Side-chain preferences of a minibinder against a cyanobacterial ADP-ribose pyrophosphatase

The chosen site on ADP-ribose pyrophosphatase from Cyanobacteriota posed a problem of mixed chemistry. Its strands and loops carried many carboxylates, which are costly to strip of water, interspersed with lysines and small nonpolar side chains. An 80-residue helical binder had to accommodate them all. The structures and binding outcomes described here were predicted by a computer model, and none was measured.

Target sequence: MLNQIELTKTVPQERWGEFFDQFSDGNRGRHISIEIMNPELGDEELIQNAPLMAMVYDRPGKGNDLVIETGKDEVTYAHTVDAPTEVLTGQSESGRMLAVWISDATGTKTLIKLQPVEP

Starting binder sequence: QRRRERRLRIQRRFRRIIRRFLKLQGAPYDDELANRIVKQFGGDDDDDEISDELLELSLEEMGFNDEEAKQSFIELAREL

Computed backbone of the complex, before any changes:
């Protein structure tokens, strides 16, 4: 439902640890898809419709990577974004998170699409 | 639940060790290989550490058998 995005915001790097911790706590169990957009490899959907377990960012002294984990009781799949350079969020008019884009220095973009929660 | 949380922490640390090691070796990082290694060797022991034996076995599974690679991998495990 990306056509419902009304607001996009960049997350400053000094807030990535806090942002992804809060994102994980607030969205755990929401179904997501993970899509990779790479100039040389094209677009690829890595995961379709899987429950989010966590998004864990490690600061530069700890590895400088973002890991997106899916699963319920255990991790069923994890995708790693090395050395992210930009994090952009897409939100609905009500402030509901709909998408997160993560860019890295290789030109790869990782798109996390969150399934809407119907009232 | 606490055992699940401990296992997740160990697996995240193990994944971090693998990624850093492959970077130092100039080898590409493959999500599927790393996920398989972490599940196979990042066990559910009560220990907060991954044993040197499991580190060596996981390294062999990734295709690295030389002594220099083993020492590098174990040193990274001690740092992270």
């Amino acid at each position: 439902m990306l056509n419902q995005i009304e607001l996009t915001k960049t997350v400053p790097q000094e807030r990535w640890g806090e942002f992804f911790d809060q994102f994980s706590d607030g969205n755990r169990g929401r179904h997501i898809s993970i899509e990779i957009m790479n100039p040389e490899l094209g677009d690829e959907e890595l995961i379709q419709n899987a429950p989010l377990m966590a998004m864990v960012y490690d600061r530069p002294g700890k590895g400088n990577d973002l890991v997106i984990e899916t699963g319920k009781d255990e991790v069923t799949y994890a995708h790693t974004v090395d050395a992210p350079t930009e994090v952009l969020t897409g939100q609905s008019e009500s402030g509901r998170m709909l998408a997160v884009w993560i860019s890295d220095a290789t030109g790869t973009k990782t798109l996390i699409k969150l399934q809407p929660v119907e009232p | 639940q606490r055992r699940r949380e401990r296992r997740l922490r160990i697996q995240r640390r193990f994944r971090r060790i693998i990624r850093r090691f492959l970077k130092l070796q100039g080898a590409p990082y493959d999500d599927e290989l790393a996920n398989r290694i972490v599940k196979q060797f990042g066990g559910d022991d009560d220990d907060d550490e991954i044993s040197d034996e499991l580190l060596e076995l996981s390294l062999e599974e990734m295709g690295f058998n030389d002594e220099e690679a083993k020492q590098s991998f174990i040193e990274l495990a001690r740092e992270l």

At the start, binder helix 1 formed salt bridges from Arg12 and Arg15 to target Glu69, from Arg16 to target Asp58, from Arg19 to target Asp65 and Asp82, and from Lys23 to target Asp82. Its Arg4 and Leu8 rested on target Asp73 and Met53, respectively. On helix 2, Asp31 and Asn35 hydrogen-bonded to the backbone of a target strand. All mutations were in the binder, and residues below are the binder's unless marked as the target's.

Trial 1 combined p.Arg16Leu, p.Glu32Lys and p.Asn35Tyr, and predicted affinity fell sharply. Leucine could not keep the salt bridge to target Asp58. Asn35 had bonded to the backbone of target Ala78, while Glu32 had only grazed target Tyr77. The variant could not be placed reliably on the target, and no single mutation could be blamed.

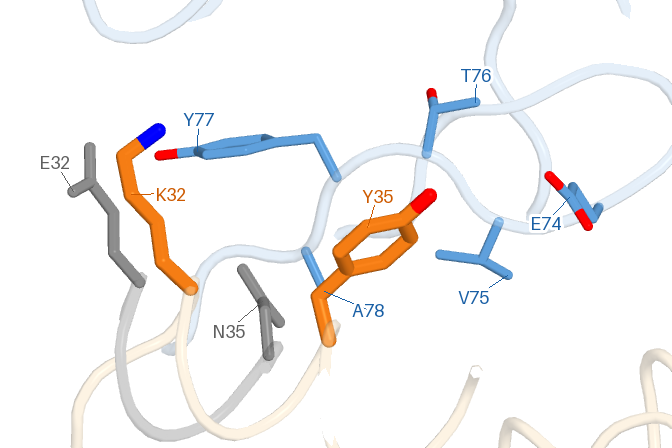
Mutations p.Asn35Tyr and p.Glu32Lys near target Glu74 to Ala78, with old side chains gray, new ones orange and target residues blue. Here and below, any dashes link polar atoms that lie close in one sampled model; a bond that most other predictions lack is treated as absent in the text.

In trial 2, p.Arg16Gln with p.Lys39Arg scored below the starting design. The binding geometry was uncertain, but Lys39 had made no stable contact, so the likelier cause was the loss of the positive charge that had paired with target Asp58.

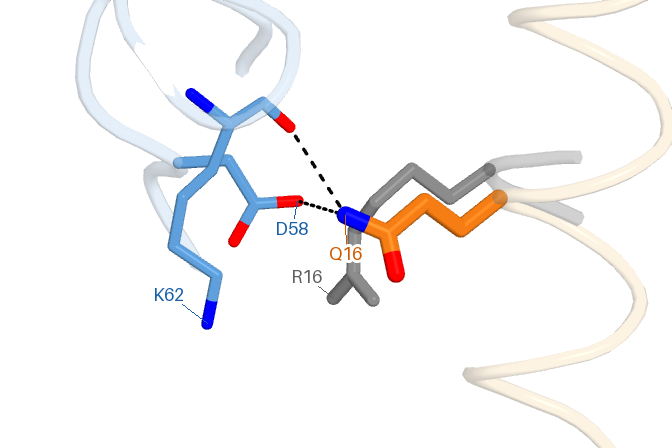
Mutation p.Arg16Gln beside target Asp58 and Lys62.

Trial 3 introduced p.Arg19Leu, p.Lys23Arg and p.Asp31Ser, and the variant was predicted to bind far more weakly. Leucine removed a charge facing target Asp65 and Asp82, and serine shortened a side chain that had bonded to target His79 and the Thr80 backbone. Either loss could have mattered, but there was no dependable structure to inspect.

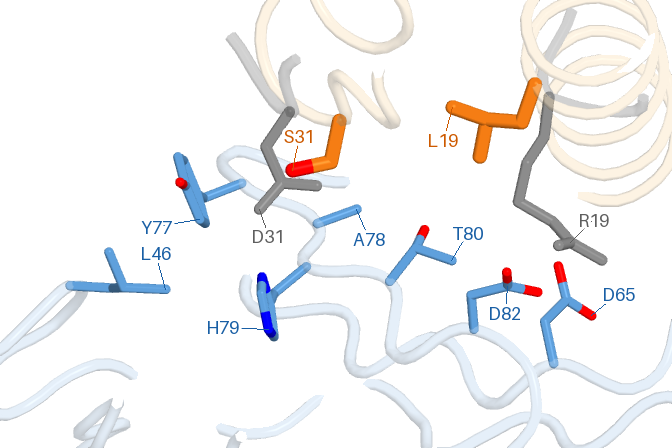
Mutations p.Arg19Leu and p.Asp31Ser overlaid on the earlier design's pose, with target residues including Asp65, His79, Thr80 and Asp82.

With p.Arg36Glu, p.Gly42Pro and p.Ser58Thr in trial 4, predicted affinity decreased. None of these positions touched the target consistently, before or after. Elsewhere, Arg19 lost its bond to the backbone of target Gly63, while Arg15 and Asp31 gained contacts. These mixed shifts did not explain the decrease.

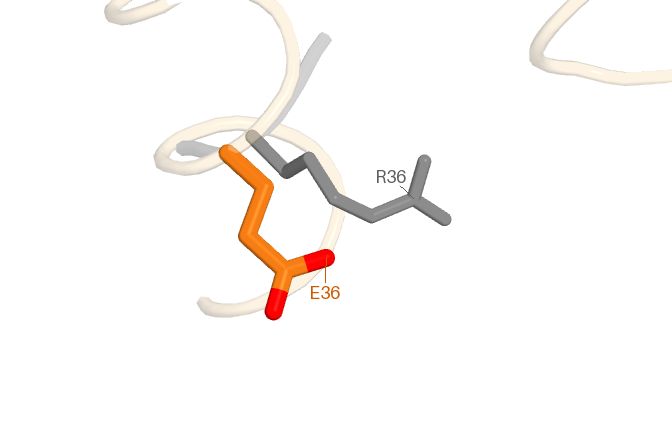
Mutation p.Arg36Glu, with no target residue close enough to draw.

Trial 5 paired p.Phe14Leu with p.Leu76Ile, and predicted affinity rose. Neither position made steady contact with the target, and the only addition was packing of Arg16 against target Asp58. The binder's helices may have settled differently, although the contacts offered little evidence. This variant became the best design so far.

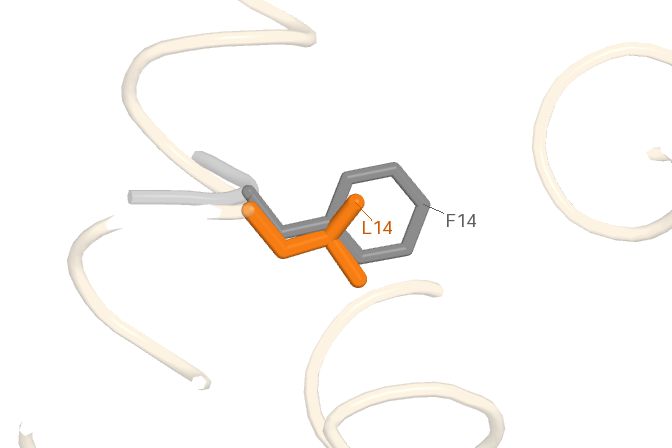
Mutation p.Phe14Leu, with no target residue within drawing range.

The trial 6 variant, carrying p.Gln25Lys, p.Ala69Ser and p.Leu80Asn, was expected to be a weaker binder than the best design so far. All three positions lacked stable target contacts, so any effect was probably indirect. Packing was lost between Arg16 and target Asp58, and between Asn35 and target Ala78.

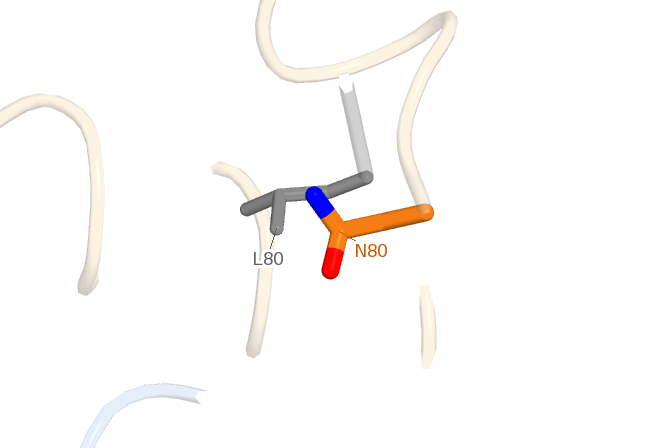
Mutation p.Leu80Asn, with no target residue near enough to show.

Trial 7 tested p.Arg15Lys and p.Glu32Gln, and predicted affinity fell steeply. Arg15 had lain against target Val67 and paired with target Glu69, whereas Glu32 had been marginal. Lysine keeps the charge but has less reach and fewer hydrogen-bond donors than arginine. That difference was a plausible cause, but it was not isolated, and no reliable complex emerged.

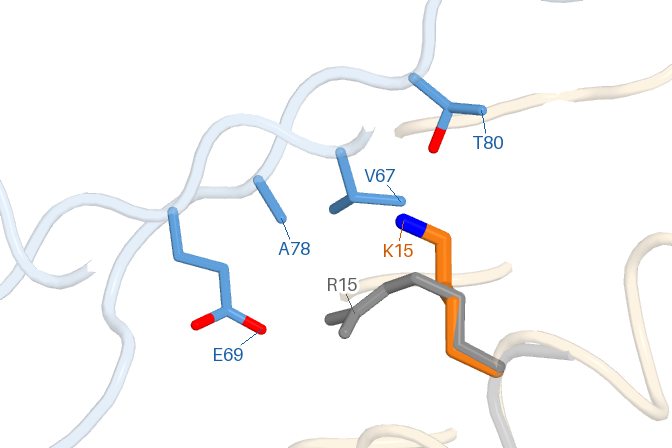
Mutation p.Arg15Lys overlaid on the earlier design's pose, with target Val67, Glu69, Ala78 and Thr80.

In trial 8, p.Arg12Met with p.Asp31Ala scored far below the best design so far. Arg12 had covered target Val56 and formed a salt bridge with target Glu69, while Asp31 had bonded to target His79 and Thr80. The new geometry was unresolved, but neither nonpolar replacement could have reproduced those polar interactions.

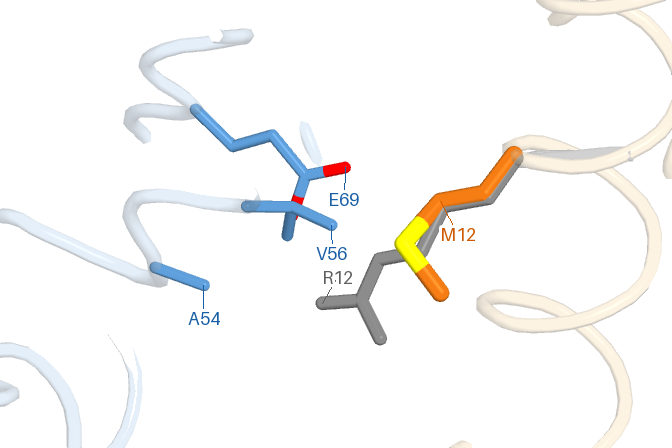
Mutation p.Arg12Met overlaid on the earlier design's pose, with target Ala54, Val56 and Glu69.

Trial 9 brought together p.Arg16Glu, p.Arg19His and p.Asp31His, and gave a large decrease in predicted affinity. Glutamate put a negative charge where arginine had faced target Asp58. Histidine, which is mostly neutral, was probably a poor partner for target Asp65 and Asp82, and at position 31 it may have disturbed the bonds to the target strand. No trustworthy structure was obtained to check these inferences.

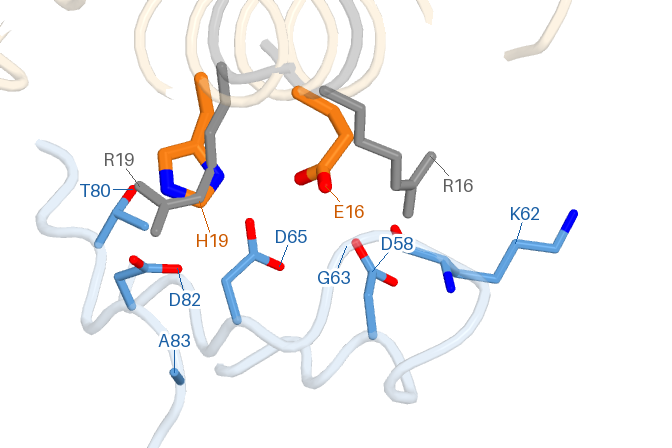
Mutations p.Arg19His and p.Arg16Glu, with target residues including Asp58, Lys62, Asp65 and Asp82.

After p.Gln1Asn, p.Arg4Leu and p.Leu80Asn in trial 10, the design was predicted to bind more tightly. The terminal residues made no lasting contact, and Leu4 only brushed target Asp73, as Arg4 had in the preceding best design. Arg20 gained packing on target Lys62, while Arg16 lost packing on target Asp58. The contacts left the gain unexplained, and all three mutations were carried forward.

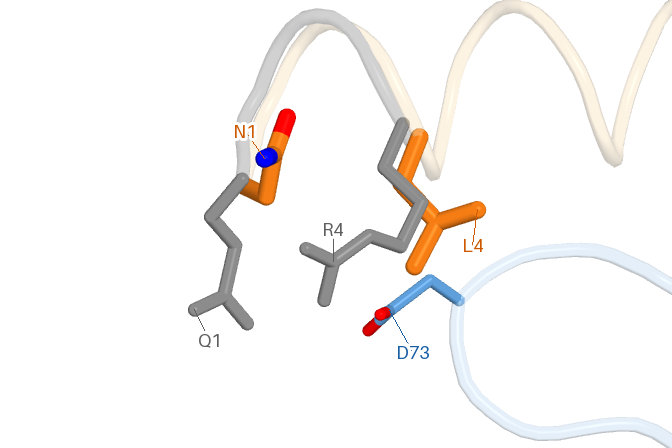
Mutations p.Arg4Leu and p.Gln1Asn, with target Asp73.

Trial 11 applied p.Arg19Lys and p.Asn35Met, and predicted affinity increased. Lys19 bridged target Asp58 and Asp65, where arginine had bridged target Asp65 and Asp82, so a cation remained among the acids. Met35 gave up the backbone bond to target Ala78 and lay against target Val75 and Tyr77. Nearby, Asp31 exchanged its bond to target His79 for another to target Thr80. Both mutations were kept, although this trial could not separate their effects.

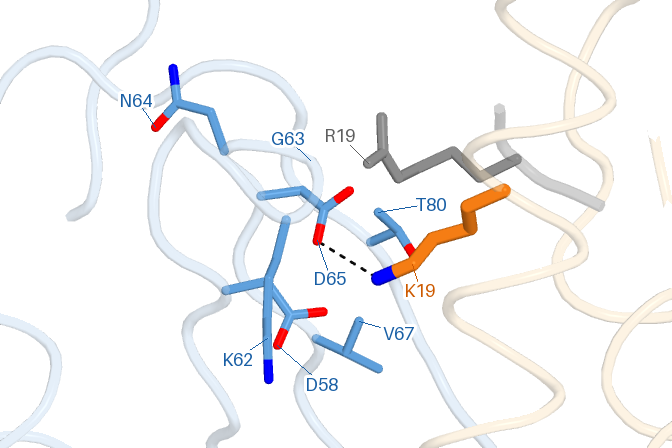
Mutation p.Arg19Lys among target residues including Asp58, Gly63 and Asp65.

Trial 13's starting point was unaffected by trial 12, in which p.Asp31Ser and p.Lys39Ser gave what was expected to be a much weaker binder. Asp31 had nestled against target Ala78, His79 and Thr80, bonding to both the backbone and side chain of that threonine, whereas Ser31 held no stable contact. Ser39 lost the lysine's salt bridge to target Glu74 and its bond to the backbone of target Val75. Serine was probably too short at one or both positions.

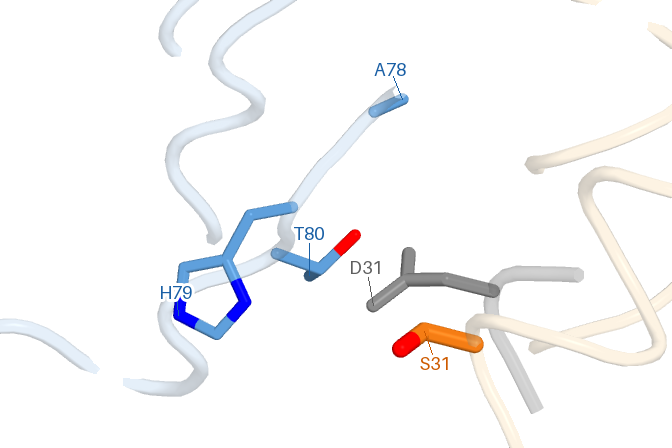
Mutation p.Asp31Ser beside target Ala78, His79 and Thr80.

In trial 13, the single reversion p.Met35Asn left predicted affinity about the same. Asparagine regained its backbone bond and packing at target Ala78, apparently offsetting the lost contacts with target Val75 and Tyr77. This suggested that p.Arg19Lys had supplied most of the gain in trial 11. The best design so far retained Met35.

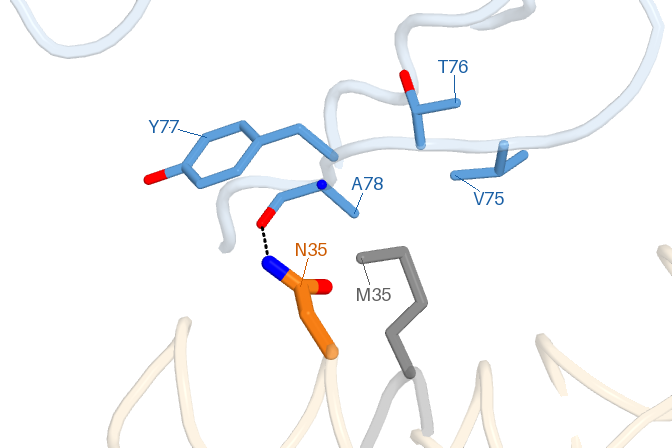
Mutation p.Met35Asn alongside target Val75 to Ala78.

Trial 14 made only p.Met35Tyr, and the variant scored above the best design so far. Tyrosine spread across target Val67, Glu69, Val75 and Ala78 and hydrogen-bonded to that glutamate. A broad ring tipped with a hydroxyl seemed well suited to a nonpolar patch bordered by an acid. Arg15 switched its salt bridge from target Glu69 to target Asp58, and Leu4 and Leu8 gained packing, while Lys19 and Lys39 lost their respective bridges to target Asp58 and Glu74. Tyr35 was kept, and its success here suggested that the accompanying mutations or the earlier background had caused the loss in trial 1.

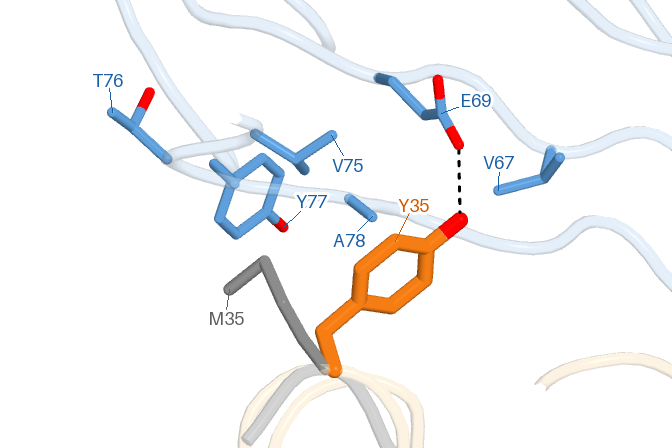
Mutation p.Met35Tyr, with target residues including Val67, Glu69, Val75 and Ala78.

When trial 15 introduced p.Leu4Arg and p.Tyr35Asn, predicted affinity fell markedly. Arg4 gained a backbone bond to target Asp73, but Asn35 reached only target Ala78, and Arg15 lost its links to target Asp58, Asp65 and Thr80. Given trials 13 and 14, removing the ring probably accounted for at least part of the fall.

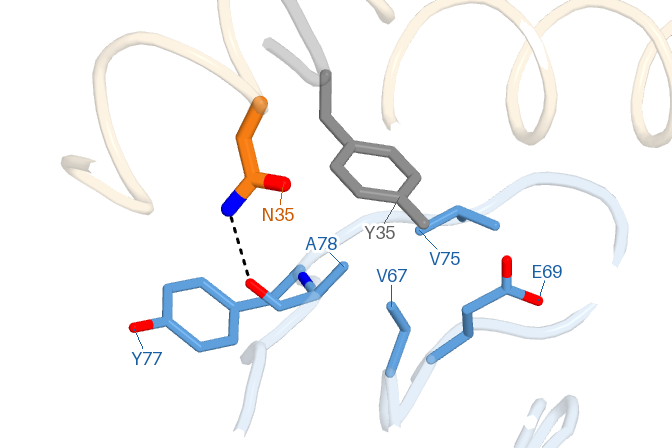
Mutation p.Tyr35Asn, with target Val67, Glu69, Val75, Tyr77 and Ala78.

Trial 16 tested p.Asp31Met alone, and the variant was predicted to bind far more weakly. Methionine could not replace the carboxylate's hydrogen bonds to target Thr80, which may be why no well-defined complex was found. The result isolated the importance of Asp31 in this design.

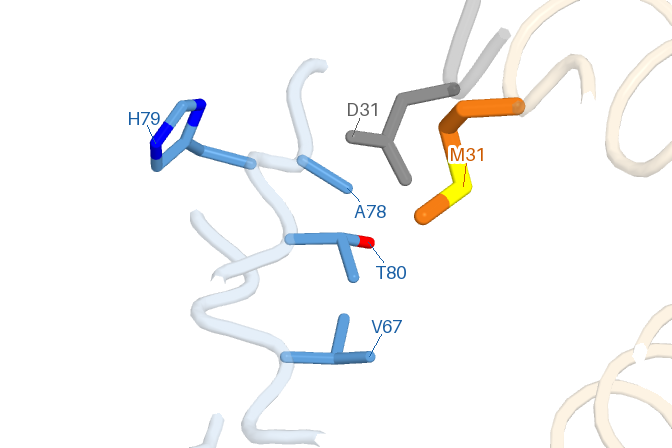
Mutation p.Asp31Met near target Val67, Ala78, His79 and Thr80.

The best design overall came from trial 14 and was expected to be a much stronger binder than the starting design. It carried p.Gln1Asn, p.Arg4Leu, p.Phe14Leu, p.Arg19Lys, p.Asn35Tyr, p.Leu76Ile and p.Leu80Asn.

Final binder sequence: NRRLERRLRIQRRLRRIIKRFLKLQGAPYDDELAYRIVKQFGGDDDDDEISDELLELSLEEMGFNDEEAKQSFIEIAREN

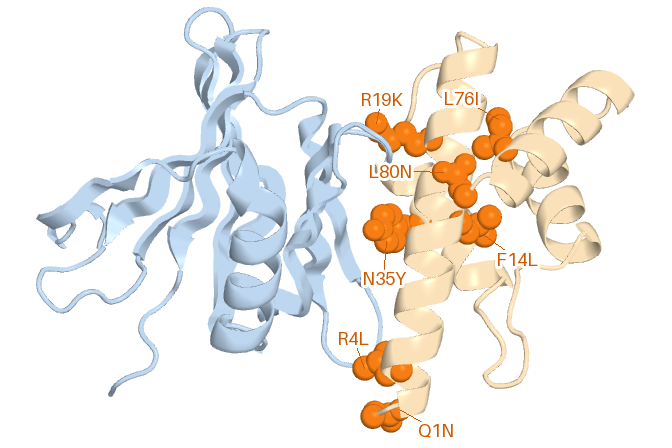
The whole final complex, with the target pale blue, the binder pale orange and side chains that differ from the start as orange spheres.

The predictions favored a row of cations on helix 1 facing the target's acids: Arg12 at target Glu69, Arg15 at target Asp58 and Asp65, Arg16 at target Asp58, and Lys19 at target Asp65 and Asp82. Leu4 and Leu8 added packing on target Asp73 and Met53. The clearest evidence, from single mutations, concerned helix 2. Position 31 favored aspartate, a short hydrogen-bond acceptor for target Thr80, and position 35 favored tyrosine, which covered the nonpolar patch while bonding to target Glu69. The predictions argued against replacing Asp31 or shrinking Tyr35. They also disfavored removing the positive charge at positions 12, 16 or 19, or substituting lysine for Arg15, although those changes were tested only alongside others.